Q: How does a nanobody cover a surface where greasy side chains lie among charges that are costly to strip of water? The target is the molybdopterin synthase catalytic subunit from Alphaproteobacteria. Numbering is sequential along each chain, without an antibody scheme.

Target: MLRRLEGDGDVGALASFIGLCRSENGRLAALELEHYPGMAERQIEAICQKALERFGAGRIVVRHRYGLMRPGETIVLVAATSSHRRAAFQSVDFIMDFLKTDAPFWKREHPADGTPGPWVEARAGDDADRARWQDKGMNS

Starting nanobody: QLQLVESGGGLVQAGGSLRLSCTASGSIGLAGWFRQGPGKEREFVAVIPQILGFTYYVDSVKGRFTISRDNAKNTLYLQMNSLKSEDTAVYYCAAKSTANGGAQYWGKGTRVTVSS

Here is the predicted structure of the unmutated complex.
Amino acid sequence: MLRRLEGDGDVGALASFIGLCRSENGRLAALELEHYPGMAERQIEAICQKALERFGAGRIVVRHRYGLMRPGETIVLVAATSSHRRAAFQSVDFIMDFLKTDAPFWKREHPADGTPGPWVEARAGDDADRARWQDKGMNS
Amino acid sequence: QLQLVESGGGLVQAGGSLRLSCTASGSIGLAGWFRQGPGKEREFVAVIPQILGFTYYVDSVKGRFTISRDNAKNTLYLQMNSLKSEDTAVYYCAAKSTANGGAQYWGKGTRVTVSS
């Protein structure tokens, strides 16, 4: 995948992010992401188009997994190319903020002791990344 | 942090309608409704994103339920029409905060009872 993005002679930068399922010191046996057929794909395509328009990126690839995942497995890949590194990094960062806040994934944890966990509750740092983009580009 | 408060539950006869509301204490991204019927696990009902306007419903409620939102009021709605006894459940509002990087929050639930 990344090699296909590199083959373009007018590409000056490629940036990528890979999100992994964490074990949380052995606490988690698995993470589950609920999947809605068709909805996620259209929304990911739409946010990629917004990133292309906003940052002038060349190409963007997003792969996001669904369902049950074990610690160490890849959850998401986001990659972007551009003529220069700033646009590539900004595109990846922008898309990742969207995936955390508006993309149709609901998390459920499966603890190592076999007890089905509750749906995931909030963590303090996550919303700041989305607010950064909203303050700059989308006033409410 | 983000607080979600549901209202609008109650007792209704089959074939009737109810409108649920969920008011958030701050800005919300992806928002939705889940329900937990007697003796069942919590199940997905409907979801509505903030930015890209494409709703999704579980098959059993399509055509009867409508999810909507008023972003200026940080409020999520579920219009429930043609109610059936199988819709009896505690209904939970769920949302991702835009201020906290997509952290998931849940309301305490509002009970809906559909009598025959």

A: It mixes packing with polar bonds. Binder L30, F34, V47 and K96 surround target W106, the CDR2 loop lies against the helix bearing target M39 and R42, and the binder's backbone hydrogen-bonds to target D102 and D127. All structures and outcomes here are computed predictions about the interface, not measurements.

Q: With that as the working design, what does F54Y+Q104M do?

A: The calculation disfavors it. In CDR2, F54 rests on target M39 and R42, whereas tyrosine only grazes that helix. In CDR3, methionine lacks the amide through which Q104 bonds to the backbone of target K107 and V120. Either loss could be responsible.

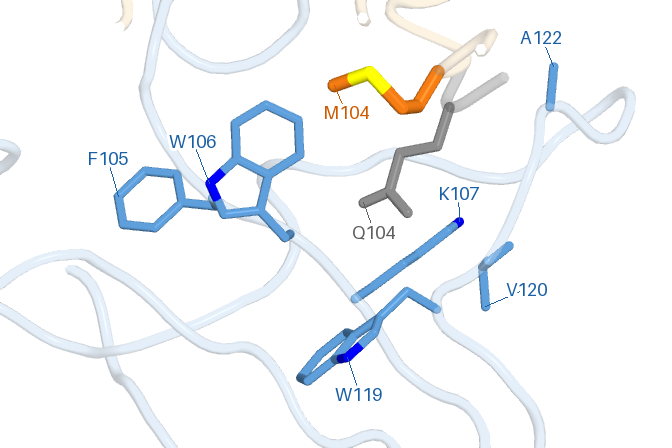
Q104M near target W106, K107 and V120, with the old side chain gray, the new one orange and target residues blue. Dashes in these pictures mark polar contacts in a single prediction; the text follows the consensus of the predictions, so the two can differ.

Q: What about L52Y, in CDR2?

A: This mutant is disfavored too. Leucine lies against target Q43 and A46, while tyrosine reaches I47, F94 and F98. Binder L30 loses its backbone bond to target T101, and binder E41 its salt bridge to target R108, suggesting that accommodating the ring disturbs the wider fit.

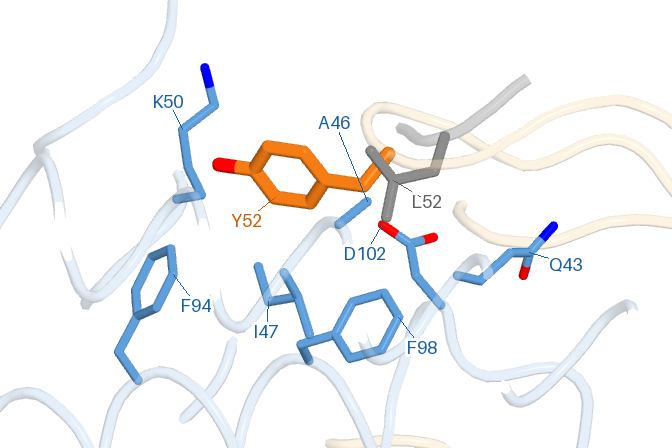
L52Y among target Q43, A46, I47, F94 and F98.

Q: And L52I+G101R?

A: The calculation is indifferent, so the working design stays. Isoleucine keeps leucine's partners and adds target K50 and F98. In CDR3, arginine gives up glycine's backbone bonds to target D126 and D127 and approaches the like charges of K100 and R132. A gain and a loss may cancel.

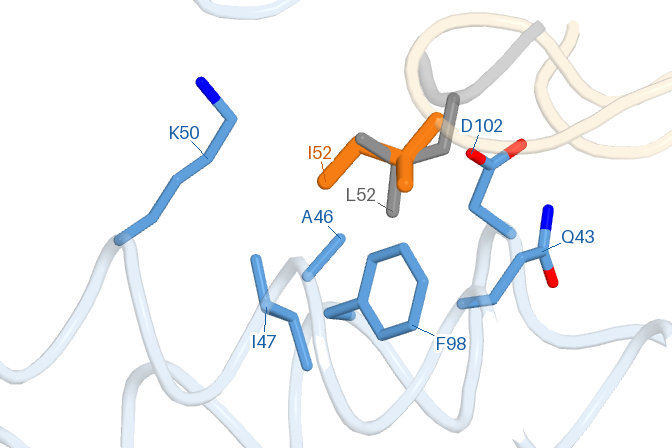
L52I beside target Q43, A46, K50 and F98.

Q: How does P49L+G102Y fare?

A: It is strongly disfavored. Binder P49 normally meets target M39 and Q43, and the G102 backbone bonds to target D127. The mutant cannot be placed reliably, so its contacts offer no explanation.

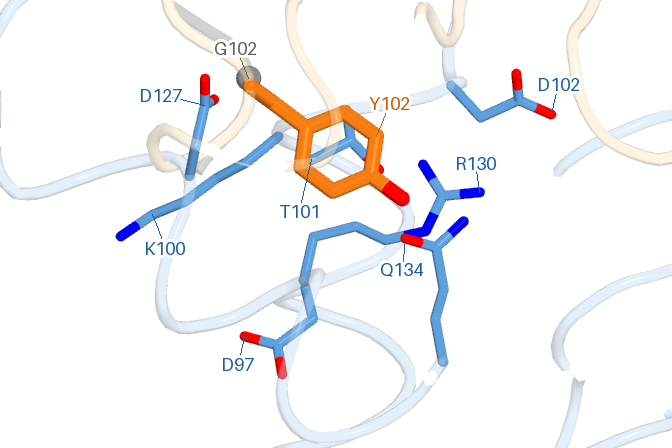
G102Y, laid onto the earlier design's pose, near target K100, T101 and D127.

Q: What happens with G101Y?

A: It comes out about level and is not kept. Glycine's bonds to target D126 and D127 disappear, tyrosine merely brushes target K100, and the pose shifts. Those bonds seem dispensable.

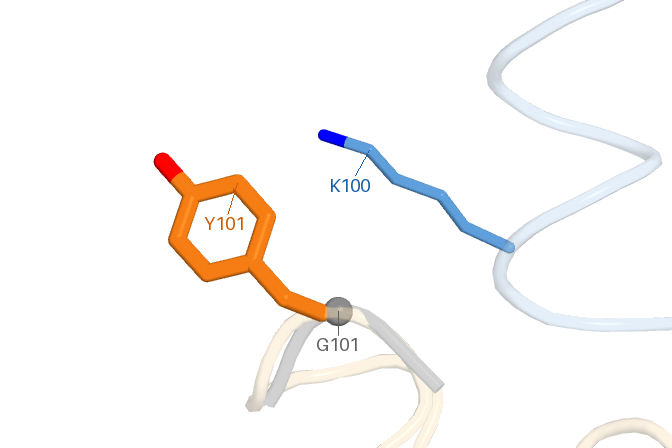
G101Y beside target K100, with the old binder laid onto the new pose.

Q: And G32V, in CDR1?

A: Again the calculation has no preference, and glycine stays. Valine presses against target W106, which glycine hardly reaches, but the extra contact brings no evident benefit.

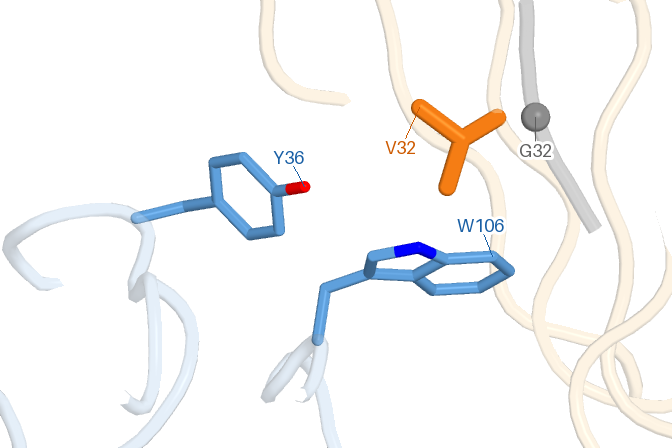
G32V near target Y36 and W106.

Q: What about L30M+G101H?

A: This pair is neutral and is left behind. In CDR1, methionine preserves leucine's backbone bonds and its packing with target D102, P104 and W106, adding A103. Histidine loses glycine's bonds and only skims target D127 and D135, another sign that position 101 is tolerant.

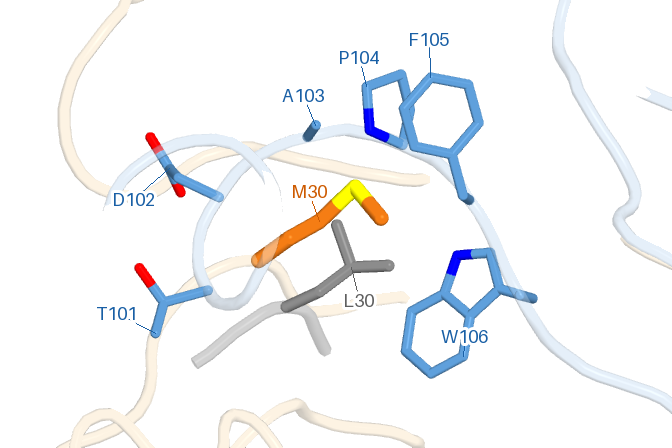
L30M against the target stretch from T101 to W106.

Q: How does G32F+Y105A compare?

A: The calculation disfavors it. Phenylalanine reaches target W106, but binder L30 and F34 lose contact with that ring, perhaps crowded out. At the end of CDR3, alanine forfeits tyrosine's packing against target A122. The two effects cannot be separated.

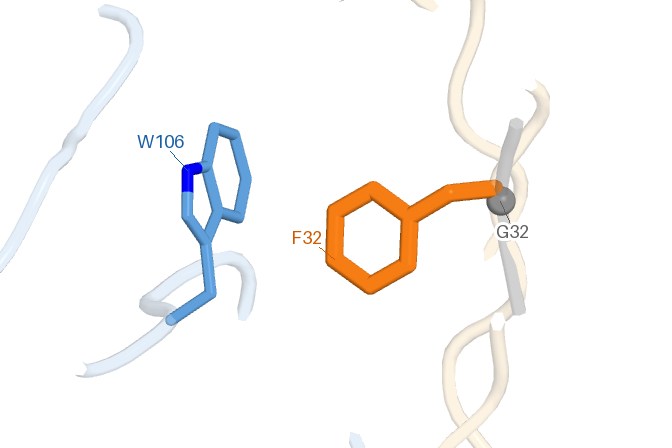
G32F next to target W106.

Q: What does F54D do?

A: It is favored by the calculation and becomes the working design. Phenylalanine covers target M39 and R42, while aspartate scarcely meets M39. Nearby, binder L52 gains packing with target I47 and a backbone bond to D102. A negative charge may suit the neighborhood of target R42, though this model shows no salt bridge to it.

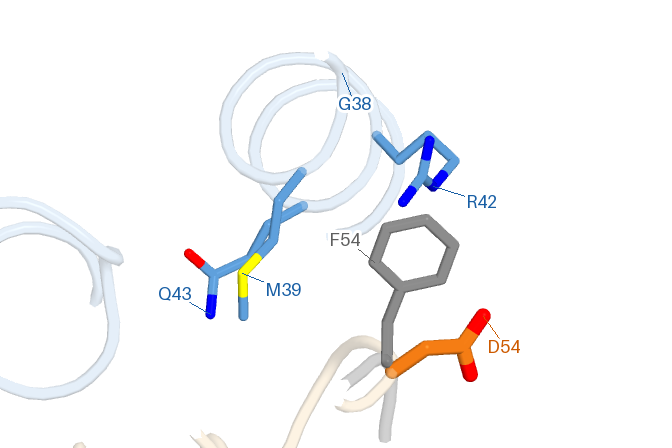
F54D near target M39, R42 and Q43.

Q: On that background, what about L52K+T98I?

A: The pair is favored, and both mutations carry forward. Leucine's contacts with target A46, I47, K50 and F98 give way to a lysine with no stable partner, and position 98 in CDR3 only grazes target T101 either way. Binder L30 regains a backbone bond to target D102, but the contacts do not really explain the result.

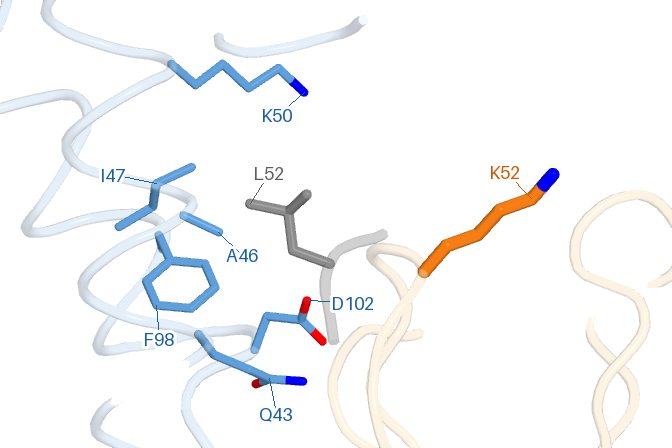
L52K beside target A46, I47, K50 and F98.

Q: And D54E?

A: It makes little difference, so aspartate stays. In the current working design D54 forms a salt bridge with target R42, and glutamate does likewise. Charge appears to matter more than length.

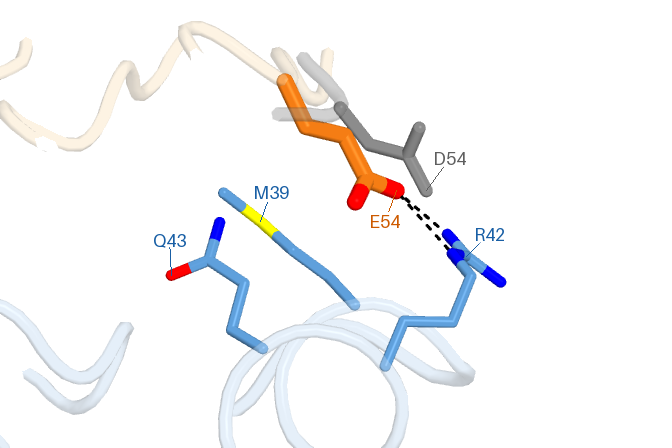
D54E with target M39, R42 and Q43.

Q: What comes of D54A+G102W?

A: The calculation strongly disfavors it. Alanine removes the salt bridge to target R42, while tryptophan lodges against target K100 and K107 where glycine makes little contact. Binder V47 also leaves target W106. Lost charge, added bulk or both could be the cause.

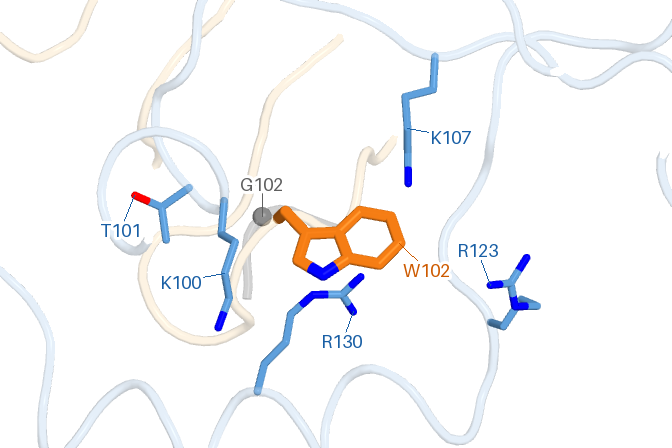
G102W near target K100, T101 and K107.

Q: How about L30F+A95K?

A: This mutant is heavily disfavored as well. Phenylalanine adds contact with target Y36 but loses leucine's backbone bond to T101, and binder Q50 and I51 lose theirs to target D102. Position 95, at the base of CDR3, hardly meets the target either way, so any harm from lysine may be indirect.

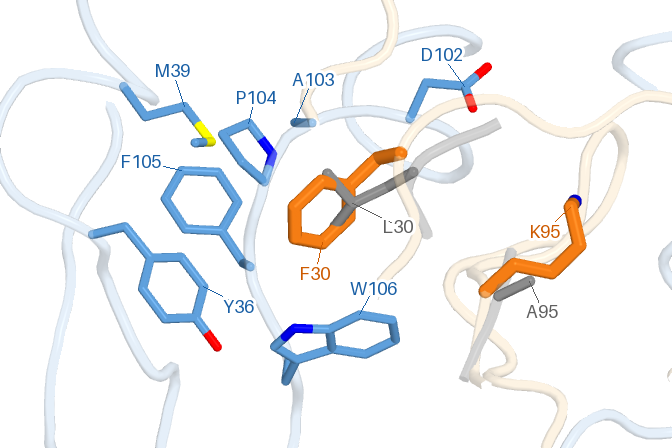
L30F+A95K with target Y36, D102, P104 and W106.

Q: And L30Y+Y56W?

A: It is disfavored by a wide margin. Both larger rings keep the old contacts, including those of position 56 with target Y36 and P37, and both add M39. Yet binder F34 leaves target W119 and binder V47 leaves target W106. The bulk may prop the framework away from the target.

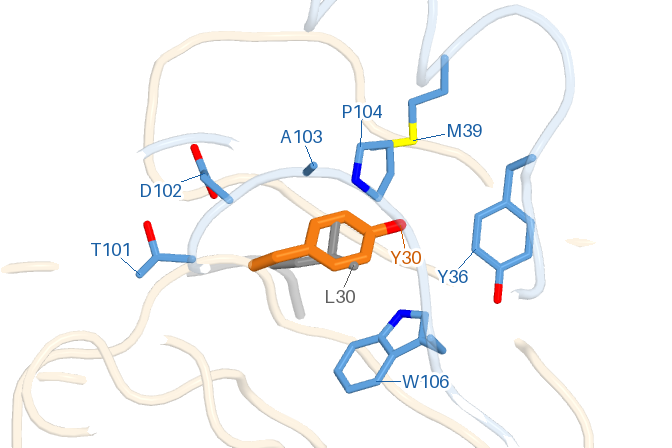
L30Y among target M39, D102, P104 and W106.

Q: What does P49T+I51W do?

A: The calculation favors this CDR2 pair, which joins the working design. Threonine trades proline's contact with target M39 for Q43. Where isoleucine packs only against target F98, tryptophan also spans A46, I47, K50, M138 and N139 and hydrogen-bonds to the M138 backbone. Filling that largely nonpolar space plausibly helps, although neither mutation is isolated.

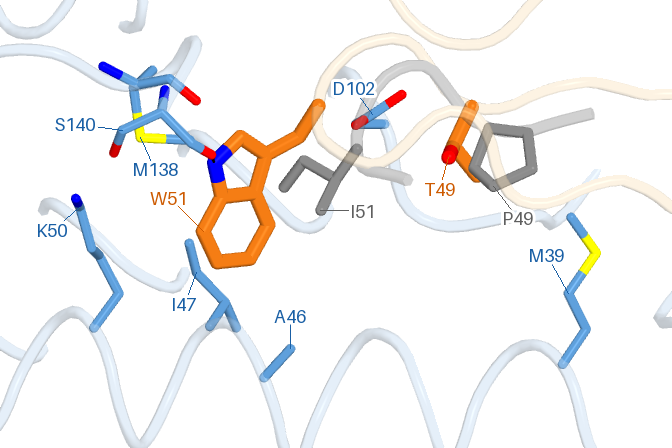
P49T+I51W with target M39, A46, I47, K50 and M138.

Q: What about T49H?

A: It is strongly disfavored. Histidine keeps threonine's packing with target Q43, adds M39 and hydrogen-bonds to Q43 and the D102 backbone. However, binder L30 loses its bonds to target T101 and D102, so the ring seems to gain contacts at CDR1's expense.

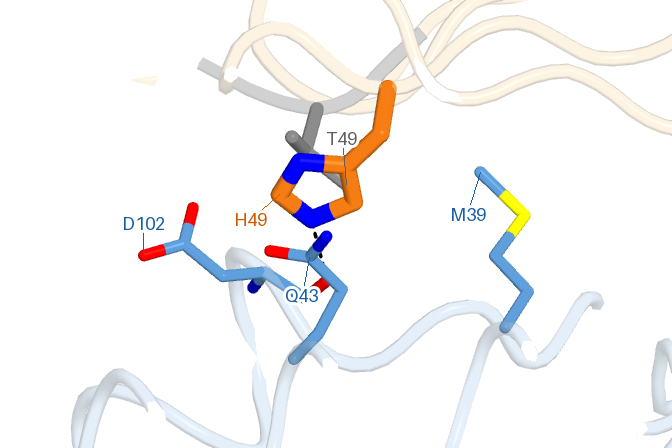
T49H beside target M39, Q43 and D102.

Q: And G29K+A95V?

A: The calculation disfavors it. In CDR1, lysine leans on target T101 and D102, which glycine only brushes, while valine, like alanine, scarcely reaches target W106. Binder K96 loses its bond to the target A103 backbone and binder K52 leaves target A46, which may outweigh the new packing.

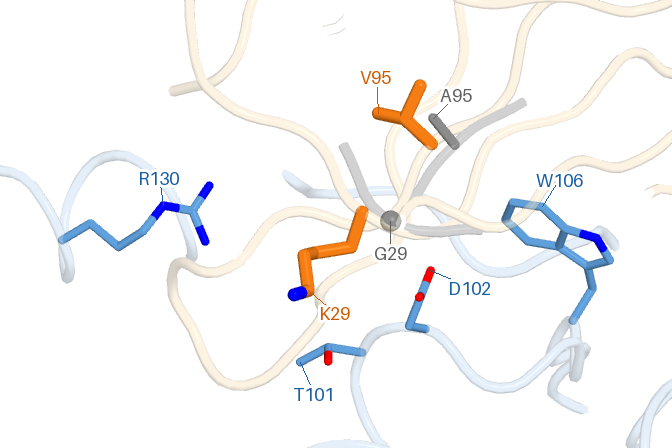
G29K+A95V near target T101, D102 and W106.

Q: Which design ranks highest overall?

A: The one carrying P49T+I51W+L52K+F54D+T98I, which is strongly favored over the start and has a confidently predicted interface.

Its sequence: QLQLVESGGGLVQAGGSLRLSCTASGSIGLAGWFRQGPGKEREFVAVITQWKGDTYYVDSVKGRFTISRDNAKNTLYLQMNSLKSEDTAVYYCAAKSIANGGAQYWGKGTRVTVSS

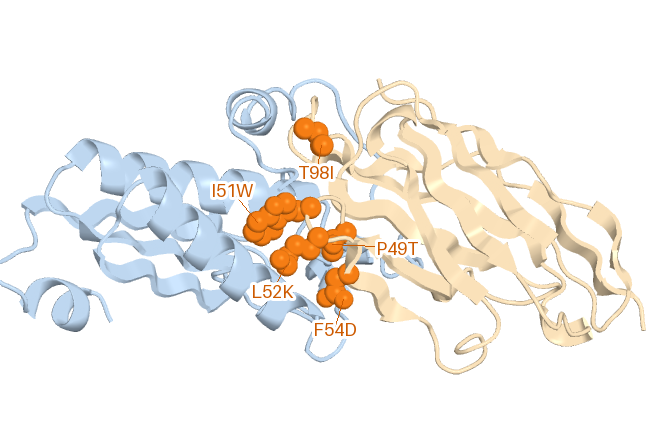
The whole final complex, with the target pale blue, the binder pale orange and side chains that differ from the start as orange spheres.

Q: So what does this target want from a binder?

A: The predictions favor nonpolar packing around target W106 from binder L30, F34 and V47, with F44 and Y56 covering target Y36. Binder K96 and Q104 offer polar tips to the target backbone, while the backbone at binder positions 30, 50 and 51 bonds to target D102. Leucine or methionine suits position 30, tryptophan at 51 is favored together with threonine at 49, and either acid suits 54, opposite target R42. Lysine at 52 with isoleucine at 98 is also favored, for unclear reasons, and position 101 tolerates varied side chains.

The predictions mostly disfavor bulk that costs existing contacts. Histidine at 49 and tyrosine at 52 are each disfavored alone, while aromatic rings at 30, 32 or 102 and larger residues at 95 are suspect on the evidence of paired mutations only.